# Redesigning a minibinder against RecX

The target is regulatory protein RecX.

Target sequence: MADEVLSRFEEVGLINDSAFADAWVESRHHGRGLARRALARELRTKGVDSALIDEAVAQLDSEQEEATARELVARKLRSTRGLDRDKRLRRLAGMLARKGYPEGMALRVVRQALEGEDTEGLEDEGY

Starting binder: MSFRERLIAEVRDLLEHLSDEDTRNESVPVSRRELRTILREIYRAVGSQQARWLEEAKIEESDPSSPVVVLTPPDRKLLRVFFRGILKRLEQ

Predicted starting complex, target first:
Amino acid sequence: MADEVLSRFEEVGLINDSAFADAWVESRHHGRGLARRALARELRTKGVDSALIDEAVAQLDSEQEEATARELVARKLRSTRGLDRDKRLRRLAGMLARKGYPEGMALRVVRQALEGEDTEGLEDEGY
Amino acid sequence: MSFRERLIAEVRDLLEHLSDEDTRNESVPVSRRELRTILREIYRAVGSQQARWLEEAKIEESDPSSPVVVLTPPDRKLLRVFFRGILKRLEQ
Repeated sequence: MADEVLSRFEEVGLINDSAFADAWVESRHHGRGLARRALARELRTKGVDSALIDEAVAQLDSEQEEATARELVARKLRSTRGLDRDKRLRRLAGMLARKGYPEGMALRVVRQALEGEDTEGLEDEGY
Repeated sequence: MSFRERLIAEVRDLLEHLSDEDTRNESVPVSRRELRTILREIYRAVGSQQARWLEEAKIEESDPSSPVVVLTPPDRKLLRVFFRGILKRLEQ
């Protein structure tokens, strides 16, 4: 990296702001499970410039978001077993919605997790 | 030693701790009080809004009864980026 060329007073500040926003997004996504929509709202509330927000959240793609959503659901799946299926779906999808996941992805991920739970029981039977 | 010189030394020490290659893929605990103090001192020294955001995210959102904040590898990267930028501002 050409840090020396970019170390002029104003350029260093701009690069550090961009690098900070990028690292912030990575930290918050992995630490709190926030999807791009929630990360953008968080940065907007803090007054970050919209162009910088767009650049920072673009580092996440739908594949990374979906992987995180699956992990979040997997961690809570067992704790919802006392609820009927409709309540499980609403609770798990609601958790993803509050973290900024699109509704279609959230419902798909939760349905797949519930179905995988049933299938795992059958697969253990012997082959 | 002046306030600014002490702050530079504290930031360098913590940055080195967060940059340890032997533990780069591990979460590390840091003193909650020391992290809060260094972030507040940075804010006083240079007015960094990023210091305030980090205090909110790592101190205010963490368990207040715990003497440590556990920093995951992404958290360590975030703080390294921040502290490097702060050192450049403090050393100007």

All structures and binding changes here are computed, and none has been checked by measurement.

## 1. What do E56Q, E61D, L78F and Q92Y do to the binder?

Prediction: The design ranks far worse than the start, with no reliable binding pose. Binder Leu78 originally nestles against target Phe20, Ala23, Trp24 and Ser27, where phenylalanine may be too bulky. E56Q also removes the charge paired with target Lys46, so the blame could be shared.

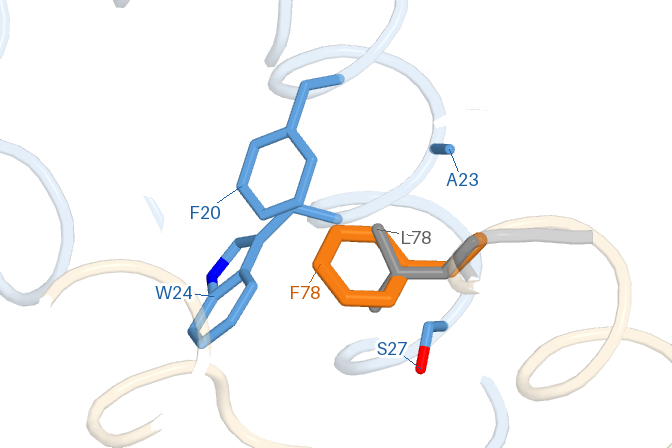
L78F beside target Phe20, Ala23, Trp24 and Ser27, with the old side chain gray, the new one orange and the target blue. Each close-up shows one of several predicted models, with close polar atoms joined by dashes; the text counts only contacts that most of the models share.

## 2. How do Q50G, E56K, F82Y and K88R fare?

Prediction: They rank much worse, leaving the binder's placement uncertain. Glycine removes the binder side chain that hydrogen-bonds to target Asp17 and touches Phe20. E56K may also turn attraction to target Lys46 into repulsion.

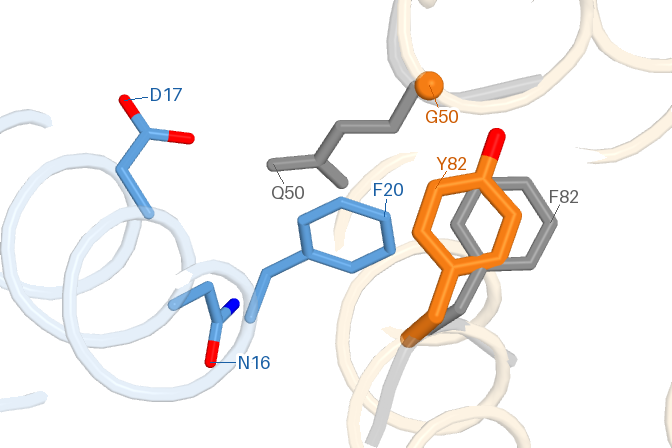
Q50G and F82Y near target Asn16, Asp17 and Phe20.

## 3. What about L54A, E56I, E61K and V81E?

Prediction: Modelled binding is far worse, and no convincing complex emerges. Binder Glu56 and Glu61 formed salt bridges, the first with target Lys46 and the second with Arg28 and Arg32. Neither replacement can do this, while the other substitutions probably weaken hydrophobic packing.

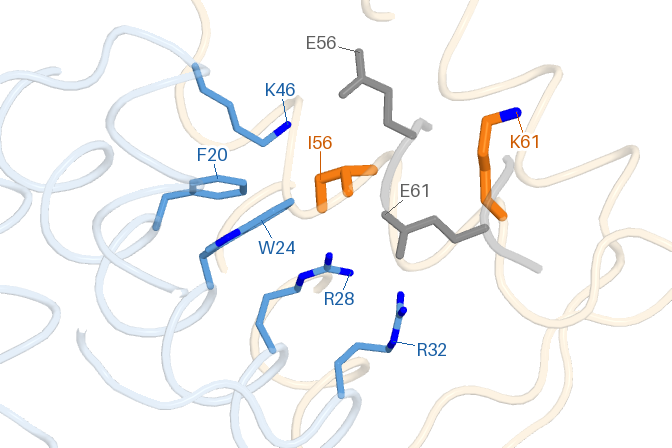
E61K and E56I with target Arg28, Arg32 and Lys46.

## 4. What happens with P29E and Q50R?

Prediction: This design ranks better and becomes the running best, carrying both substitutions forward. On binder helix 3, Arg50 still touches target Phe20, replaces the hydrogen bond to Asp17 with a salt bridge, and hydrogen-bonds to Asn16. Binder Leu54 loses its contact with target Phe20. The charge pairing plausibly helps, though it is not tested apart from P29E, which makes no lasting contact.

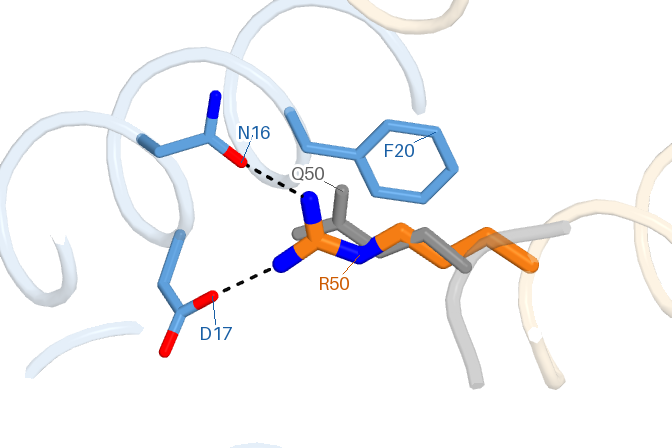
Q50R beside target Asn16, Asp17 and Phe20.

## 5. How do R50K and L78A compare?

Prediction: They rank far worse than the running best, without a dependable pose. Lysine keeps the positive charge, so suspicion falls on binder Ala78, which may leave a cavity beside target Phe20 and Trp24. Losing arginine's hydrogen-bonding geometry could matter too.

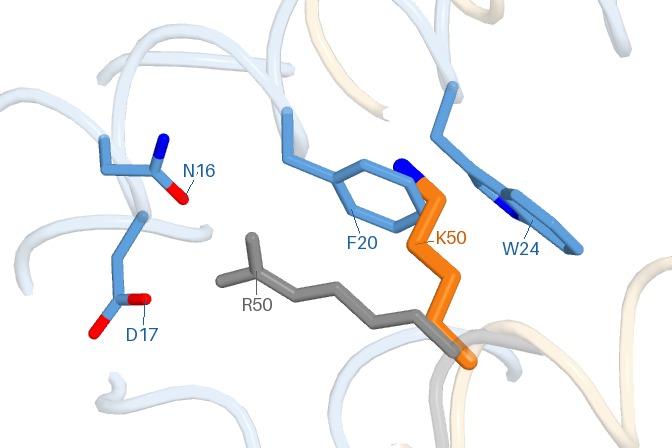
R50K with target Asn16, Asp17, Phe20 and Trp24.

## 6. What follows from R50Y and D75H?

Prediction: The binder is expected to bind much worse and cannot be placed with confidence. Tyrosine cannot keep the salt bridge to target Asp17, and histidine may disrupt the hydrogen bond from binder Asp75 to target Ser27.

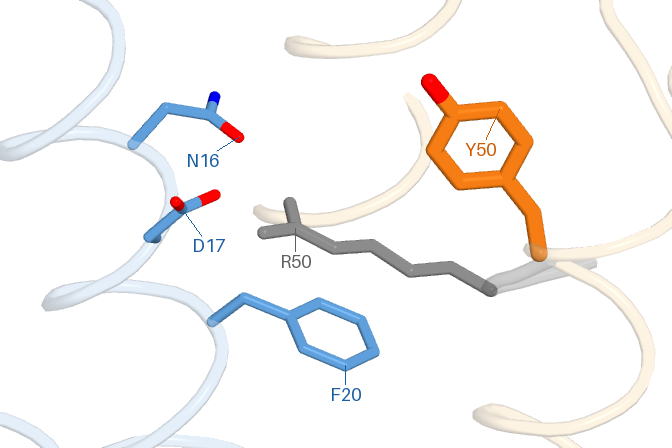
R50Y near target Asn16, Asp17 and Phe20.

## 7. Where do P74R, D75N, F82L and Q92H rank?

Prediction: Far worse, with the binding geometry unresolved. On helix 4, binder Pro74 rested against target Glu26, Ser27 and His30, and binder Phe82 against target Phe20. A long arginine may fit poorly in place of compact proline, while leucine gives up an aromatic pairing.

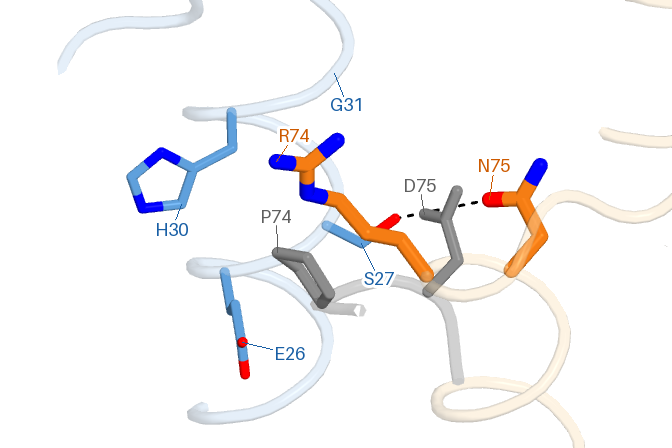
P74R and D75N beside target Glu26, Ser27 and His30.

## 8. What is the effect of E56D, K58I, E61A and L78V?

Prediction: The combination ranks much worse and yields no trustworthy pose. Binder Glu56 and Lys58 only graze the target in the running best, making the other substitutions likelier causes. E61A removes the salt bridges to target Arg28 and Arg32, and L78V shortens a central hydrophobic side chain.

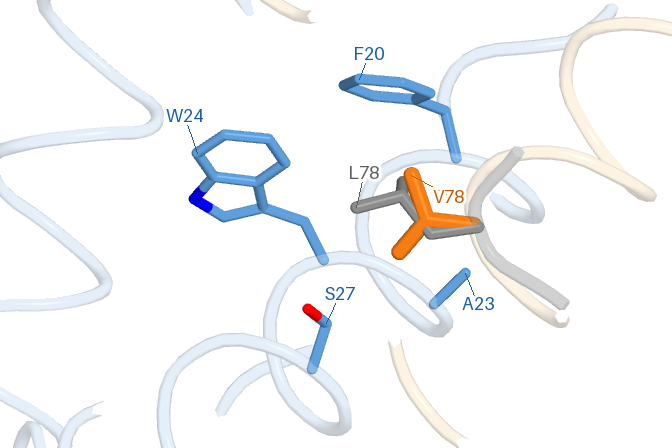
L78V among target Phe20, Ala23, Trp24 and Ser27.

## 9. How does the binder respond to W53Q, E56D, A57F and D75N?

Prediction: It is predicted to bind far worse, with no clear docking position. Binder Trp53 spanned target Phe20, Trp24, Lys46 and Val48, a surface that polar glutamine probably covers poorly. A57F may also crowd target Trp24.

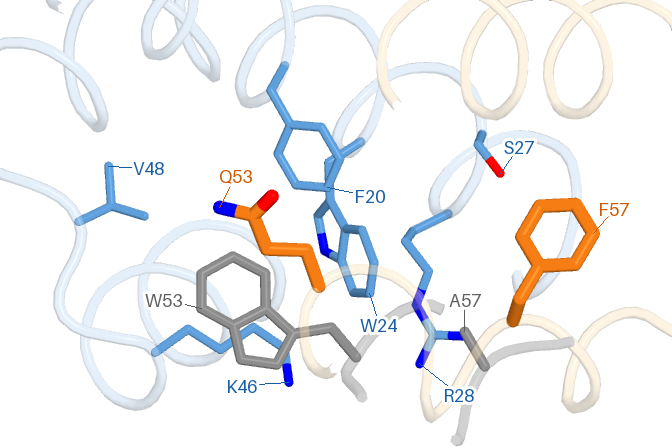
W53Q and A57F with target Phe20, Trp24, Lys46 and Val48.

## 10. What do V46T, R50Q, T72S and R84T change?

Prediction: The design ranks better, and all four substitutions pass into the running best. The binder shifts, and its restored Gln50 trades arginine's links to target Asn16 and Asp17 for packing against Leu14 and Ile15 and a hydrogen bond to the Ile15 backbone. It still touches target Phe20.

Binder Trp53 now reaches target Leu14, and binder Leu54 regains target Phe20. Binder Thr46 brushes target Arg8 and Val12, while the other two new residues make no steady contact. Fuller engagement of the target loop may explain the gain, but no single substitution can be credited.

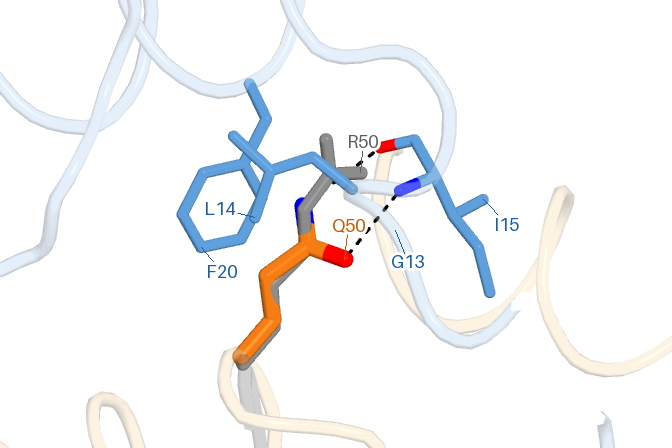
R50Q beside target Gly13, Leu14, Ile15 and Phe20.

## 11. What comes of K58R and G85V?

Prediction: The pair ranks far worse than the new running best. Binder Val85 packs against target Asn16, which glycine only skimmed, but binder Arg58 loses lysine's hydrogen bond to target Ser27. The pose moves, and binder Gln50 lets go of target Leu14 and Ile15. Added bulk may push the binder off this loop.

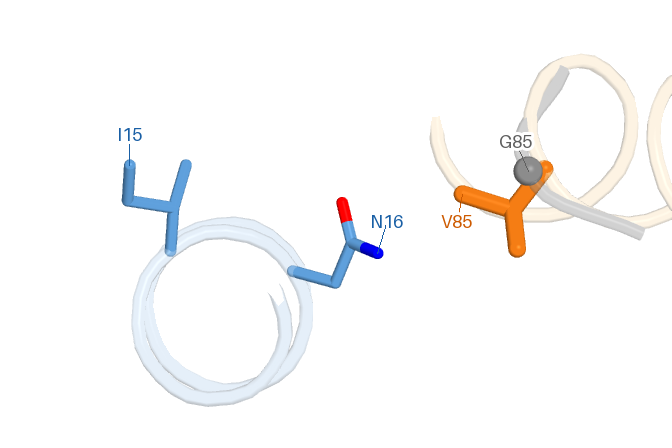
G85V near target Ile15 and Asn16.

## 12. What if W53D is paired with A57W?

Prediction: Computed binding is much worse. Binder Asp53 forms a salt bridge with target Lys46, and binder Trp57 lies against target Trp24 and Arg28. However, position 53 loses target Leu14, Phe20, Trp24 and Val48, and binder Gln50 loses its loop packing. The new contacts apparently cannot replace that hydrophobic coverage.

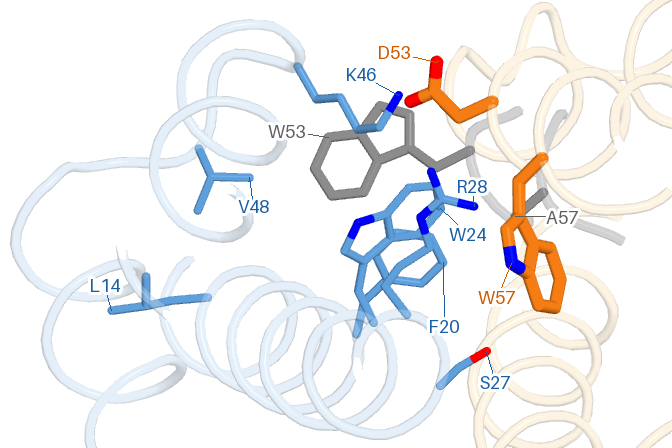
W53D and A57W with target Phe20, Trp24, Arg28 and Lys46.

## 13. How do A57W, K77Y, L78V and R89I perform?

Prediction: They rank far worse, and the modelled complex is unreliable. K77Y removes the charge paired with target Glu26, and R89I alters a contact with target Ile15. Enlarging binder Ala57 while shrinking Leu78 may also spoil the fit around target Trp24.

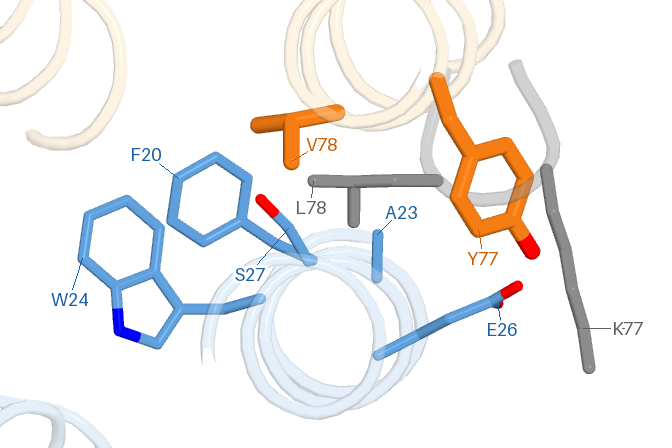
L78V and K77Y beside target Phe20, Ala23, Trp24 and Glu26.

## 14. What difference do T46I and K77L make?

Prediction: This design ranks worse. Binder Leu77 merely grazes target Ala23, whereas lysine formed a salt bridge with Glu26. Binder Ile46 loses threonine's light contacts. In the shifted pose, binder Gln50 hydrogen-bonds to target Asp17, but both it and binder Trp53 leave target Leu14. Either substitution could be responsible.

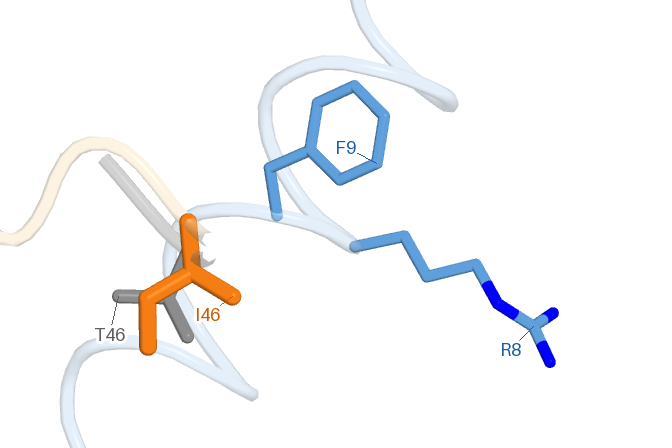
T46I with target Arg8 and Phe9.

## 15. Where do L54K and E61Y lead?

Prediction: To a much worse ranking and an uncertain pose. L54K puts a charge where leucine met target Phe20, and E61Y removes the acid facing target Arg28 and Arg32. Both look chemically mismatched.

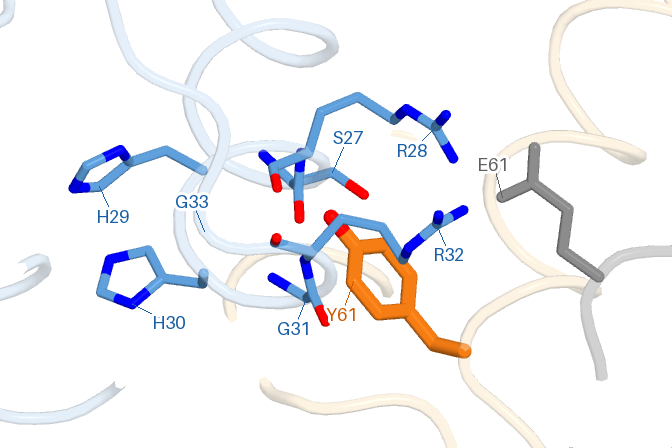
E61Y near target Arg28, His30 and Arg32.

## 16. How do A45L and Q50I play out?

Prediction: The design is expected to bind far worse, so the running best stands. Binder Ile50 keeps target Phe20 but loses Leu14 and Ile15, and its side chain cannot hydrogen-bond. The binder shifts, and its Leu45 loses alanine's faint contacts with target Ser7, Arg8 and Phe9. A looser hold on the loop is a plausible cause.

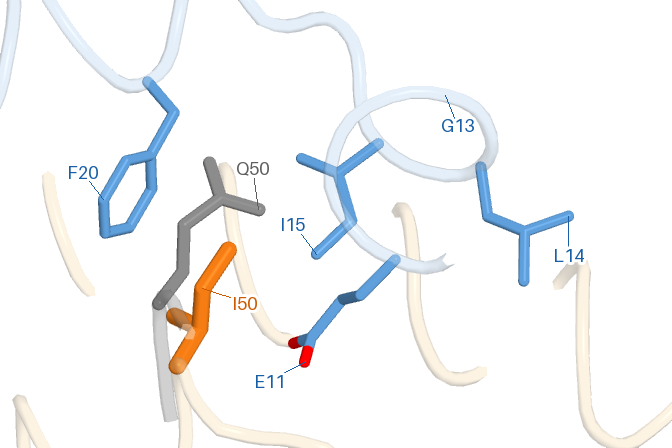
Q50I with target Leu14, Ile15 and Phe20.

## What does RecX want from a binder?

Design 10 is the overall best and ranks far better than the start, with a confidently predicted interface. Its net substitutions are P29E, V46T, T72S and R84T. None makes a substantial target contact, so their own contacts do not explain the gain; they may act through the binder's shape or placement.

Final binder: MSFRERLIAEVRDLLEHLSDEDTRNESVEVSRRELRTILREIYRATGSQQARWLEEAKIEESDPSSPVVVLSPPDRKLLRVFFTGILKRLEQ

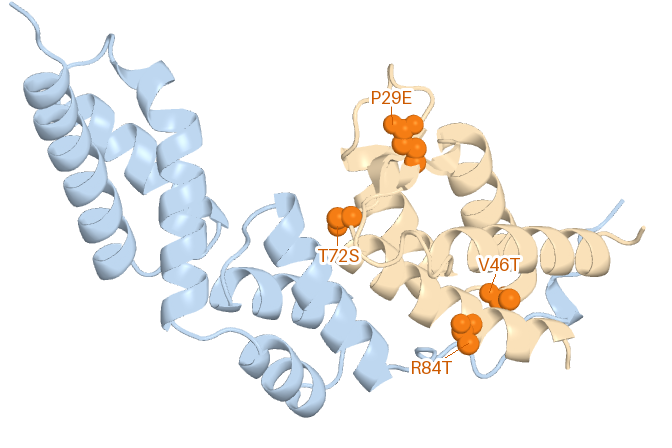
The final complex, with the target pale blue, the binder pale orange and the side chains changed by P29E, V46T, T72S and R84T as orange spheres.

The predictions favor a hydrophobic core on binder helices 3 and 4, fitted around target Phe20 and Trp24. The binder supplies a broad aromatic Trp53, a small Ala57, medium-sized Leu54 and Leu78, and nonpolar Val81 and Phe82.

Around that core, they favor complementary polar groups. Acidic binder Glu61 faces target Arg28 and Arg32, basic binder Lys77 faces target Glu26, and binder Lys58 and Asp75 hydrogen-bond to target Ser27. Binder position 50 appears to suit a long hydrogen-bond donor: arginine reaching target Asp17 or, in the best pose, glutamine reaching the Ile15 backbone. Binder Ile86 and Arg89 add packing against target Ile15.

Designs that resize core side chains, put charges among them or remove the flanking salt bridges rank worse, so those are the changes to avoid. Because every design changes several residues, these preferences remain inferences from combinations.